Q: What chemical problem does this site pose for a binder?

A: The target, a GGDEF domain-containing protein from Aeromonas, presents helices and loops where charged and polar groups crowd around small hydrophobic patches. Our nanobody must cover those patches while accommodating their polar neighbors. All structures and binding effects here are computed, not measured, and may be mistaken.

Q: Positions are numbered sequentially along each chain, without an antibody scheme. The target is: MPYYLFAPSLTGLFNRNHGKALLSEAYSFTLSREESMSLILCDIDHFKQINDSFGHPVGDQILAQVSGLLRKSVRGNDRIIRWGGEEFLILLENCTDMVAAELAERLRLRIASEQFQNVGKVTVSLGVASLFQKESLEQLISRCDEALYKSKRNLITHDPQPASRADMASE
The starting binder is: DVQLQESGGGLVQAGGSLRLSCAASGSILNFFITGWWRQAPGKEREFVARILMRDDITLADSVKGRFTISIDSAENTLALQMNRLKPEDTAVYYCFAENSRIYWGQGTQVTVSS

Computed backbone of the complex, before any changes:
Amino acid sequence: MPYYLFAPSLTGLFNRNHGKALLSEAYSFTLSREESMSLILCDIDHFKQINDSFGHPVGDQILAQVSGLLRKSVRGNDRIIRWGGEEFLILLENCTDMVAAELAERLRLRIASEQFQNVGKVTVSLGVASLFQKESLEQLISRCDEALYKSKRNLITHDPQPASRADMASE
Amino acid sequence: DVQLQESGGGLVQAGGSLRLSCAASGSILNFFITGWWRQAPGKEREFVARILMRDDITLADSVKGRFTISIDSAENTLALQMNRLKPEDTAVYYCFAENSRIYWGQGTQVTVSS
Repeated sequence: MPYYLFAPSLTGLFNRNHGKALLSEAYSFTLSREESMSLILCDIDHFKQINDSFGHPVGDQILAQVSGLLRKSVRGNDRIIRWGGEEFLILLENCTDMVAAELAERLRLRIASEQFQNVGKVTVSLGVASLFQKESLEQLISRCDEALYKSKRNLITHDPQPASRADMASE
Repeated sequence: DVQLQESGGGLVQAGGSLRLSCAASGSILNFFITGWWRQAPGKEREFVARILMRDDITLADSVKGRFTISIDSAENTLALQMNRLKPEDTAVYYCFAENSRIYWGQGTQVTVSS
């Protein structure tokens, strides 16, 4: 498995293949330390329409601006991965589902309130999932994908733990 | 492990000001959420203020317009500037920091006299 063919792009983000290696390392580390980890998938709404209407150079500017907003909204060691053409995966080690959900909502609002040159307003849809018990990394990613899919129908979705959050908040 | 230590509490007259500081054993920027809660005698702990990731500030309604929360990254401290203090602000003030766990300081007493 050849590990790295390139440095991060001009935006400083890892591609999907390098991101999978980072996810695997974080997953193994989280299990060994009995800690938590969370994922946020972020997808730019109507990105094809933006490219069709304004051209790919403007679409690239949107991607760069969104990646900058994401980077300033996470810790220095958190990983942001370009998961697809208009999708970003945010890897948050040592992060509960409650914190991840708050961060995702803040990201959604921050991006929605930003002015994007030429385009004006841009919105994102987000899915959140946090490692639950000993599920596989693939199951965790799948839950995050499903949360993102549901958010595109409902605008806001996360996949919370089954346990009551109210009973745990004061500990 | 993570240790938080508050300072700056004390006795002040109503209308006065105090500045609380919270020092962290590691970098304060390594936490998603940092902030302050307070507990008055005989009452439950009450939220005061927090910062989510450096600049997303939430203040309790009871202190909005009077208190300011900030991070000084150069000094590695979380600060709470408390202005126009009232007797009902009298409490032990606790610093907190949160990642997967919530870490609490020992608390610092603030007493506001009439």

Each candidate is compared with the parent, the best design so far. Is S to Y at position 100, in the binder's CDR3, predicted to be an improvement?

A: No, a large step backward. S100 hydrogen-bonds to target N94 through both backbone and side chain, whereas Y100 yields no reliable model of the complex. The ring may be too bulky for this loop.

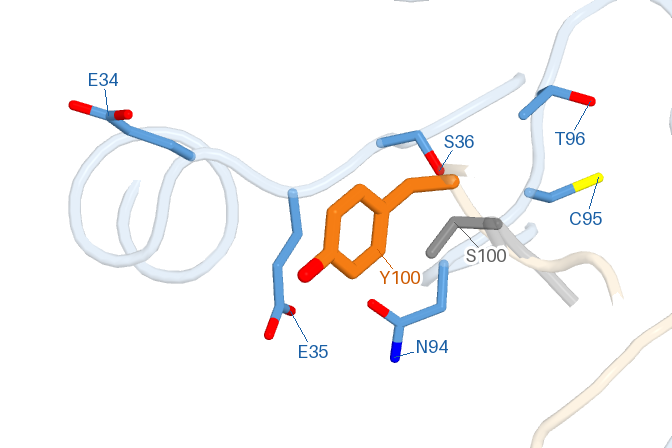
S to Y at position 100 near target E35, S36 and N94, with the old side chain gray, the new one orange and target residues blue. Here and below, any dashes link polar atoms that lie close in one sampled model; a bond that most other predictions lack is treated as absent in the text.

Q: Does F to M at position 32, in CDR1, leave predicted binding unchanged?

A: No, it goes up, and this becomes the parent. F32 rests against target R75, L92, C95 and V99; M32 keeps all but L92. Binder I33 now reaches target V99, and binder S100 bonds to the target's S36 backbone. Flexible methionine may let its neighbors settle closer.

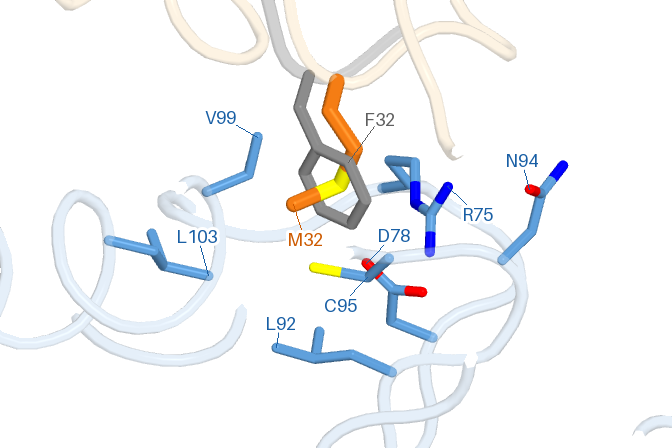
F to M at position 32 near target R75, L92, C95 and V99.

Q: If we swap S to T at position 100, does the modelled hold change?

A: Yes, it loosens. T100 keeps side-chain hydrogen bonds to target S36 and N94 but loses its backbone bond to N94. Despite new contacts elsewhere, binder M32, I33 and M53 lose their packing with target R75, V99 and V74, respectively. The added methyl may shift this parent's fit.

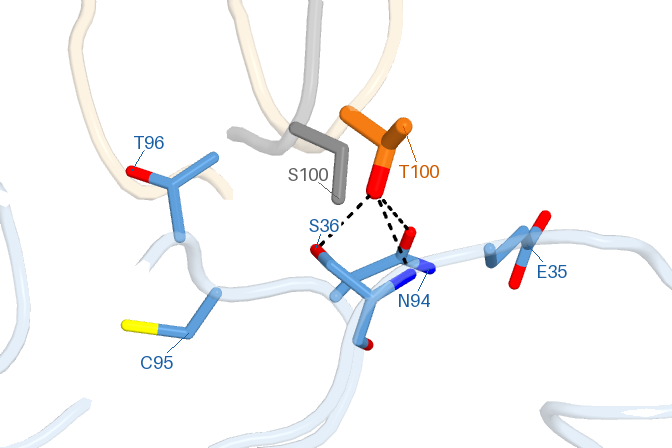
S to T at position 100 near target S36 and N94.

Q: Is N to D at position 30, in CDR1, expected to beat the parent?

A: Yes, and it is carried forward. Both residues only graze target R75. Binder M32 gains target L103, while binder S100 loses its bond to the target's S36 backbone. The contacts explain little, though the new negative charge may attract R75.

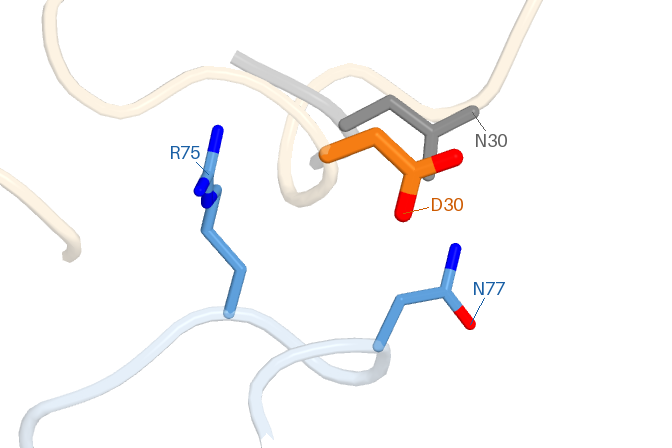
N to D at position 30 near target R75 and N77.

Q: Does predicted binding stay the same with R to P at position 54, in CDR2?

A: No, it rises sharply, giving a new parent. R54 hydrogen-bonds to the backbone of target K72 and V74; P54 instead nestles against S73 and V74. The backbones of binder L52 and M53 gain bonds to target R106, and that of binder D30 to target R75. Binder M53 gives up target V74 and R75, and binder N99 its R75 bond. Proline plausibly steadies the loop while removing a positive charge from basic surroundings.

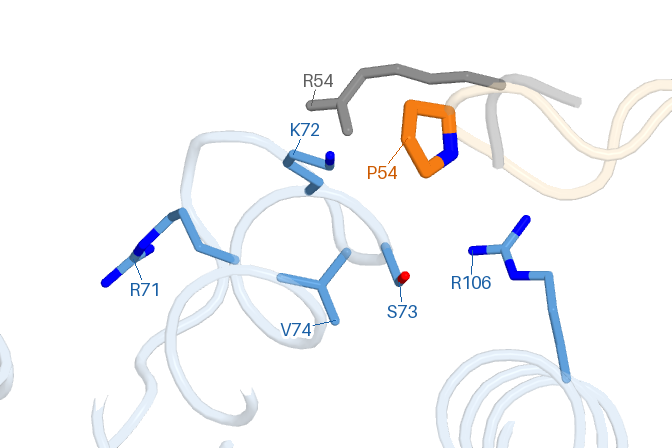
R to P at position 54 near target K72, S73, V74 and R106.

Q: On this parent, does S to T at position 100 alter the computed grip?

A: Not really, so serine stays. T100 preserves the packing on target E35 and S36 and the hydrogen bonds to S36 and N94, now including the backbone bond. A mutation's cost can evidently depend on its parent.

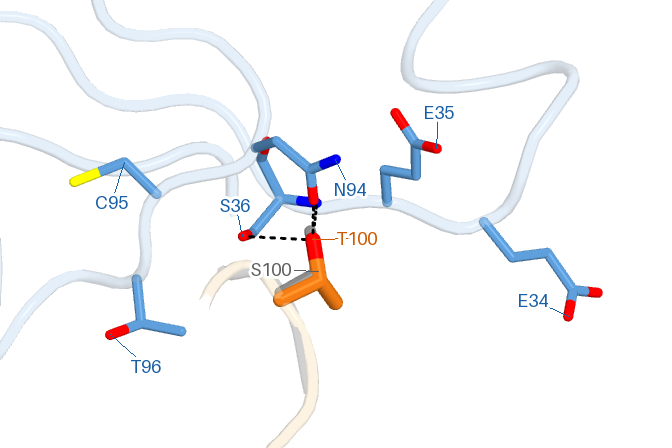
S to T at position 100 near target E35, S36 and N94.

Q: Is N to A at position 99, in CDR3, a predicted improvement?

A: No, roughly equal, and the parent stands. Both residues lean on target N94, suggesting the binder's amide is dispensable. Binder D56 gains a salt bridge to target R106, without net benefit.

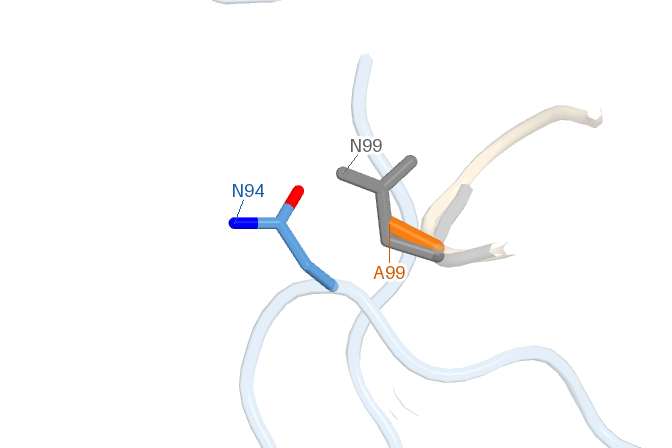
N to A at position 99 near target N94.

Q: Does L to N at position 52, in CDR2, leave modelled binding unchanged?

A: No, it falls steeply. L52 packs against target E102 and R106, and its backbone bonds to R106. With N52 the binder docks differently, and that residue meets target L13, F14, N15 and H18. A polar amide probably cannot replace leucine against the helix's side-chain carbons.

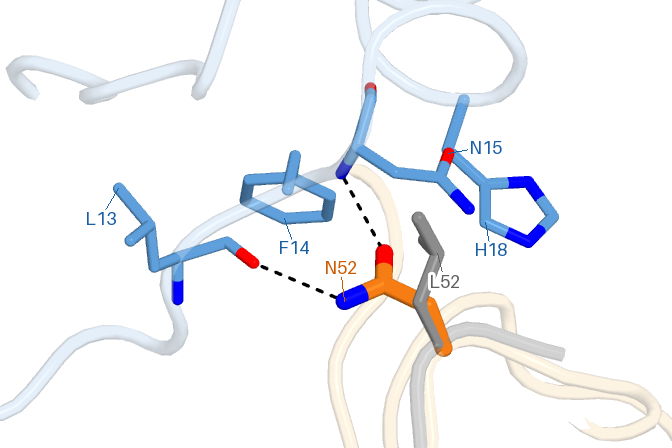
L to N at position 52 near target L13, F14, N15 and H18, with the parent overlaid on the candidate's pose.

Q: With L to E at position 52, is the binder expected to hold on differently?

A: Yes, far more weakly. No dependable pose emerges to replace leucine's contacts with target E102 and R106. Glutamate would put a charge in a nonpolar role, possibly repelling E102 as well.

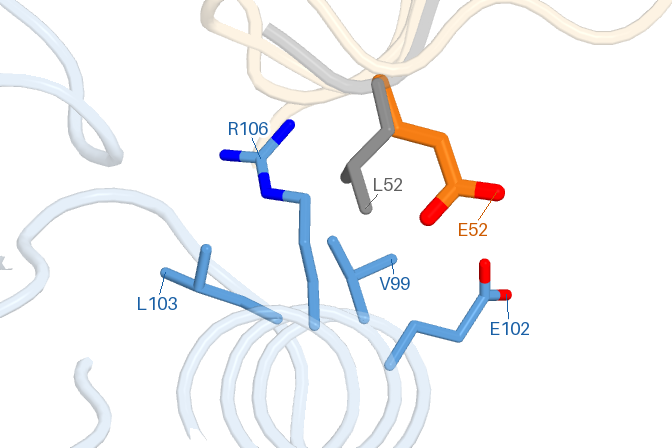
L to E at position 52, overlaid on the parent's pose near target E102 and R106.

Q: Is N to L at position 99 predicted to surpass the parent?

A: No, it comes out level and is not kept. Leucine touches target N94 just as asparagine does. Binder D56, E98 and S100 add contacts with target R106, V99 and S36, respectively, so extra contacts need not mean a better design.

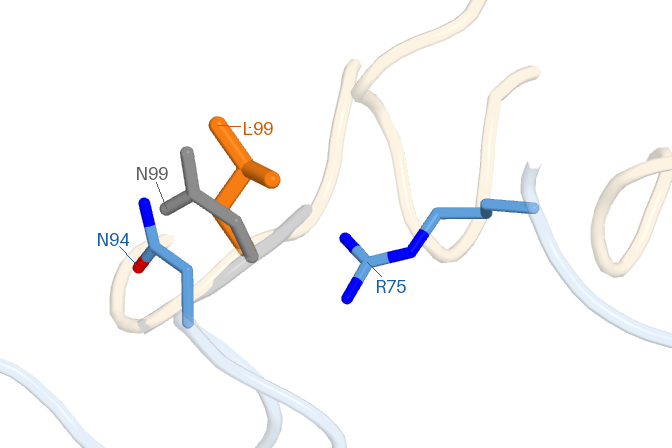
N to L at position 99 near target R75 and N94.

Q: Is computed binding unaffected by R to H at position 50, in CDR2?

A: No, it declines. R50 forms a salt bridge with target E102, which the shorter, mostly neutral histidine hardly reaches. New contacts from binder L52 to target L103 and binder D56 to target R106 apparently cannot compensate.

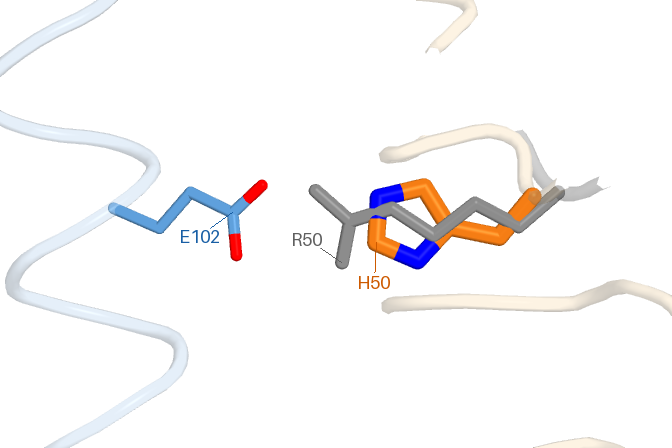
R to H at position 50 near target E102.

Q: If we swap N to S at position 99, does the predicted hold differ?

A: It is much the same, so asparagine remains. Serine also sits against target N94, and binder S100 adds a bond to target S36. This position seems tolerant of both size and polarity.

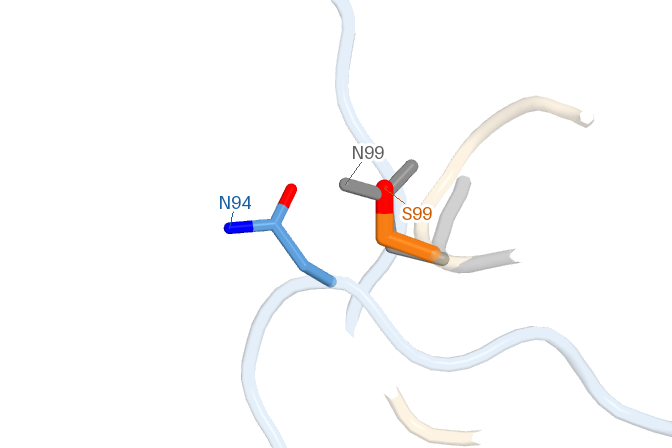
N to S at position 99 near target N94.

Q: Is S to V at position 100 an expected improvement?

A: No, a step backward. V100 packs more widely, adding target N94, C95 and T96, and keeps its backbone bond to N94, but loses the side-chain bonds to S36 and N94. Similarly shaped threonine is tolerated on this parent, which points to the hydroxyl as the missing piece.

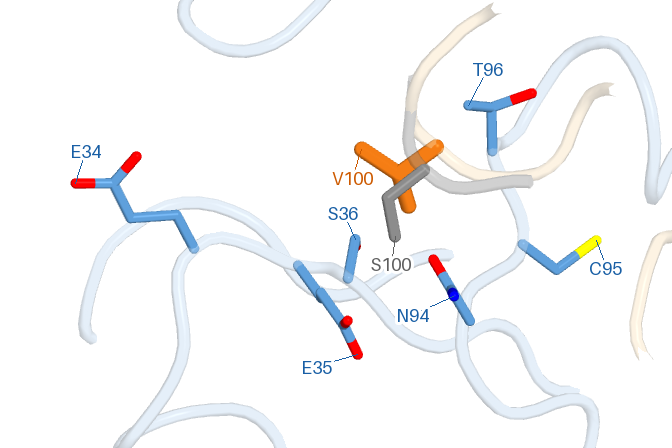
S to V at position 100 near target S36, N94, C95 and T96.

Q: Does I to R at position 33, in CDR1, leave predicted binding intact?

A: No, it drops heavily. I33 makes a hydrophobic contact with target V99, while R33 gives no trustworthy placement. A long, charged side chain probably suits that patch poorly, even with target E102 nearby.

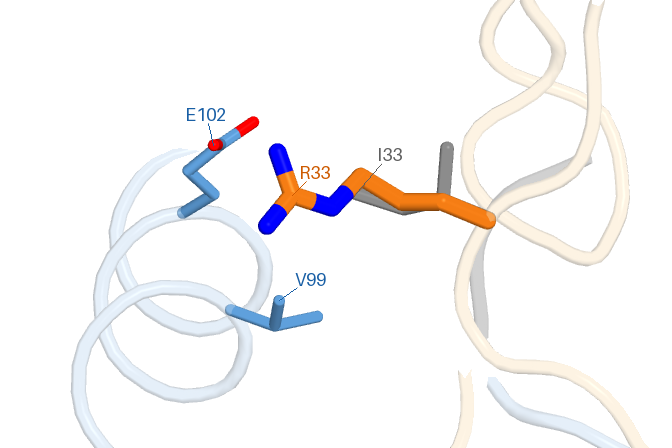
I to R at position 33, overlaid on the parent's pose near target V99 and E102.

Q: Does swapping D to L at position 55, in CDR2, change the modelled grip?

A: Yes, it weakens. D55 forms salt bridges with target R106 and R110; L55 merely brushes target K72. Binder L52 and M53 also lose their backbone bonds to R106, although binder D56 gains a salt bridge there. The aspartate may hold that arginine in place for the loop.

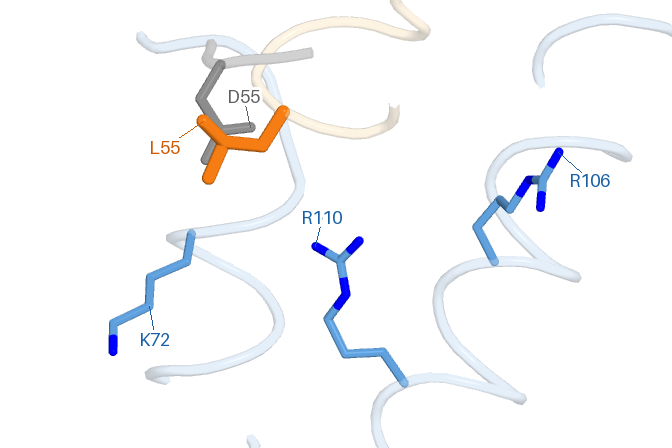
D to L at position 55 near target K72, R106 and R110.

Q: Is L to V at position 52 predicted to improve on the parent?

A: No, it is far worse. Leucine's contacts with target E102 and R106 give way to an uncertain pose. Valine is also hydrophobic, but shorter and branched nearer the backbone, so reach and shape seem to matter too.

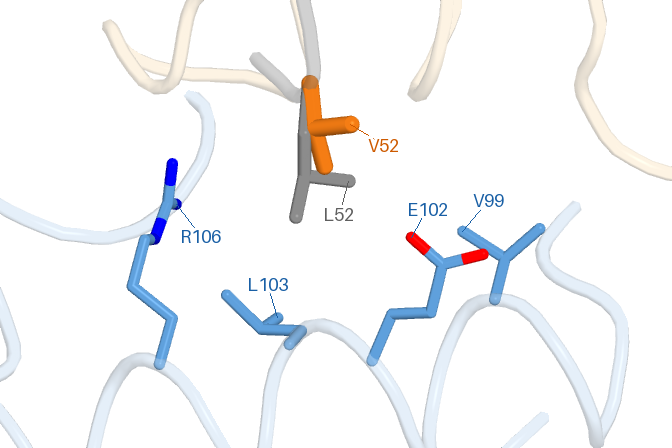
L to V at position 52, overlaid on the parent's pose near target E102 and R106.

Q: Which design is best overall?

A: The one combining F to M at position 32, N to D at position 30 and R to P at position 54. It is predicted to bind far better than the start, with a confidently modelled interface.

Its sequence is: DVQLQESGGGLVQAGGSLRLSCAASGSILDFMITGWWRQAPGKEREFVARILMPDDITLADSVKGRFTISIDSAENTLALQMNRLKPEDTAVYYCFAENSRIYWGQGTQVTVSS

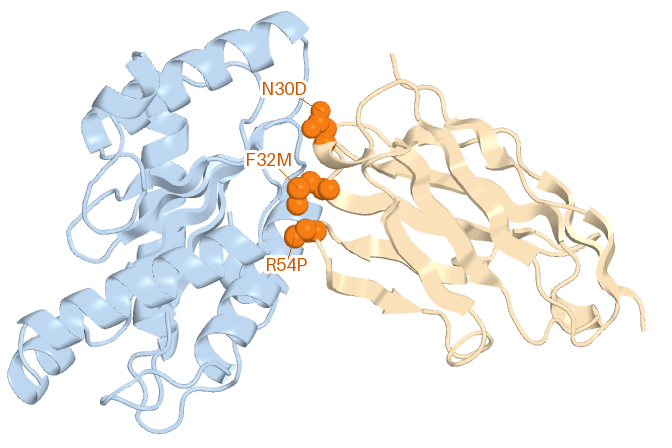
The final complex, with the target pale blue, the binder pale orange and side chains that differ from the start as orange spheres.

Q: What does this target want from a binder?

A: The predictions favor complementary charges around well-fitted nonpolar side chains. In CDR2, that means R50 opposite target E102, D55 opposite target R106 and R110, L52 against the helix, and P54 against target S73 and V74. In CDR1, they favor flexible M32 and hydrophobic I33 over target V99, with acidic D30 beside target R75 and N77. In CDR3, position 100 prefers a small hydroxyl side chain for target S36 and N94, while position 99 is permissive.

They disfavor giving up the salt bridges at 50 and 55, arginine at 33, polar or shorter replacements for leucine at 52, and a bulky or purely hydrophobic side chain at 100.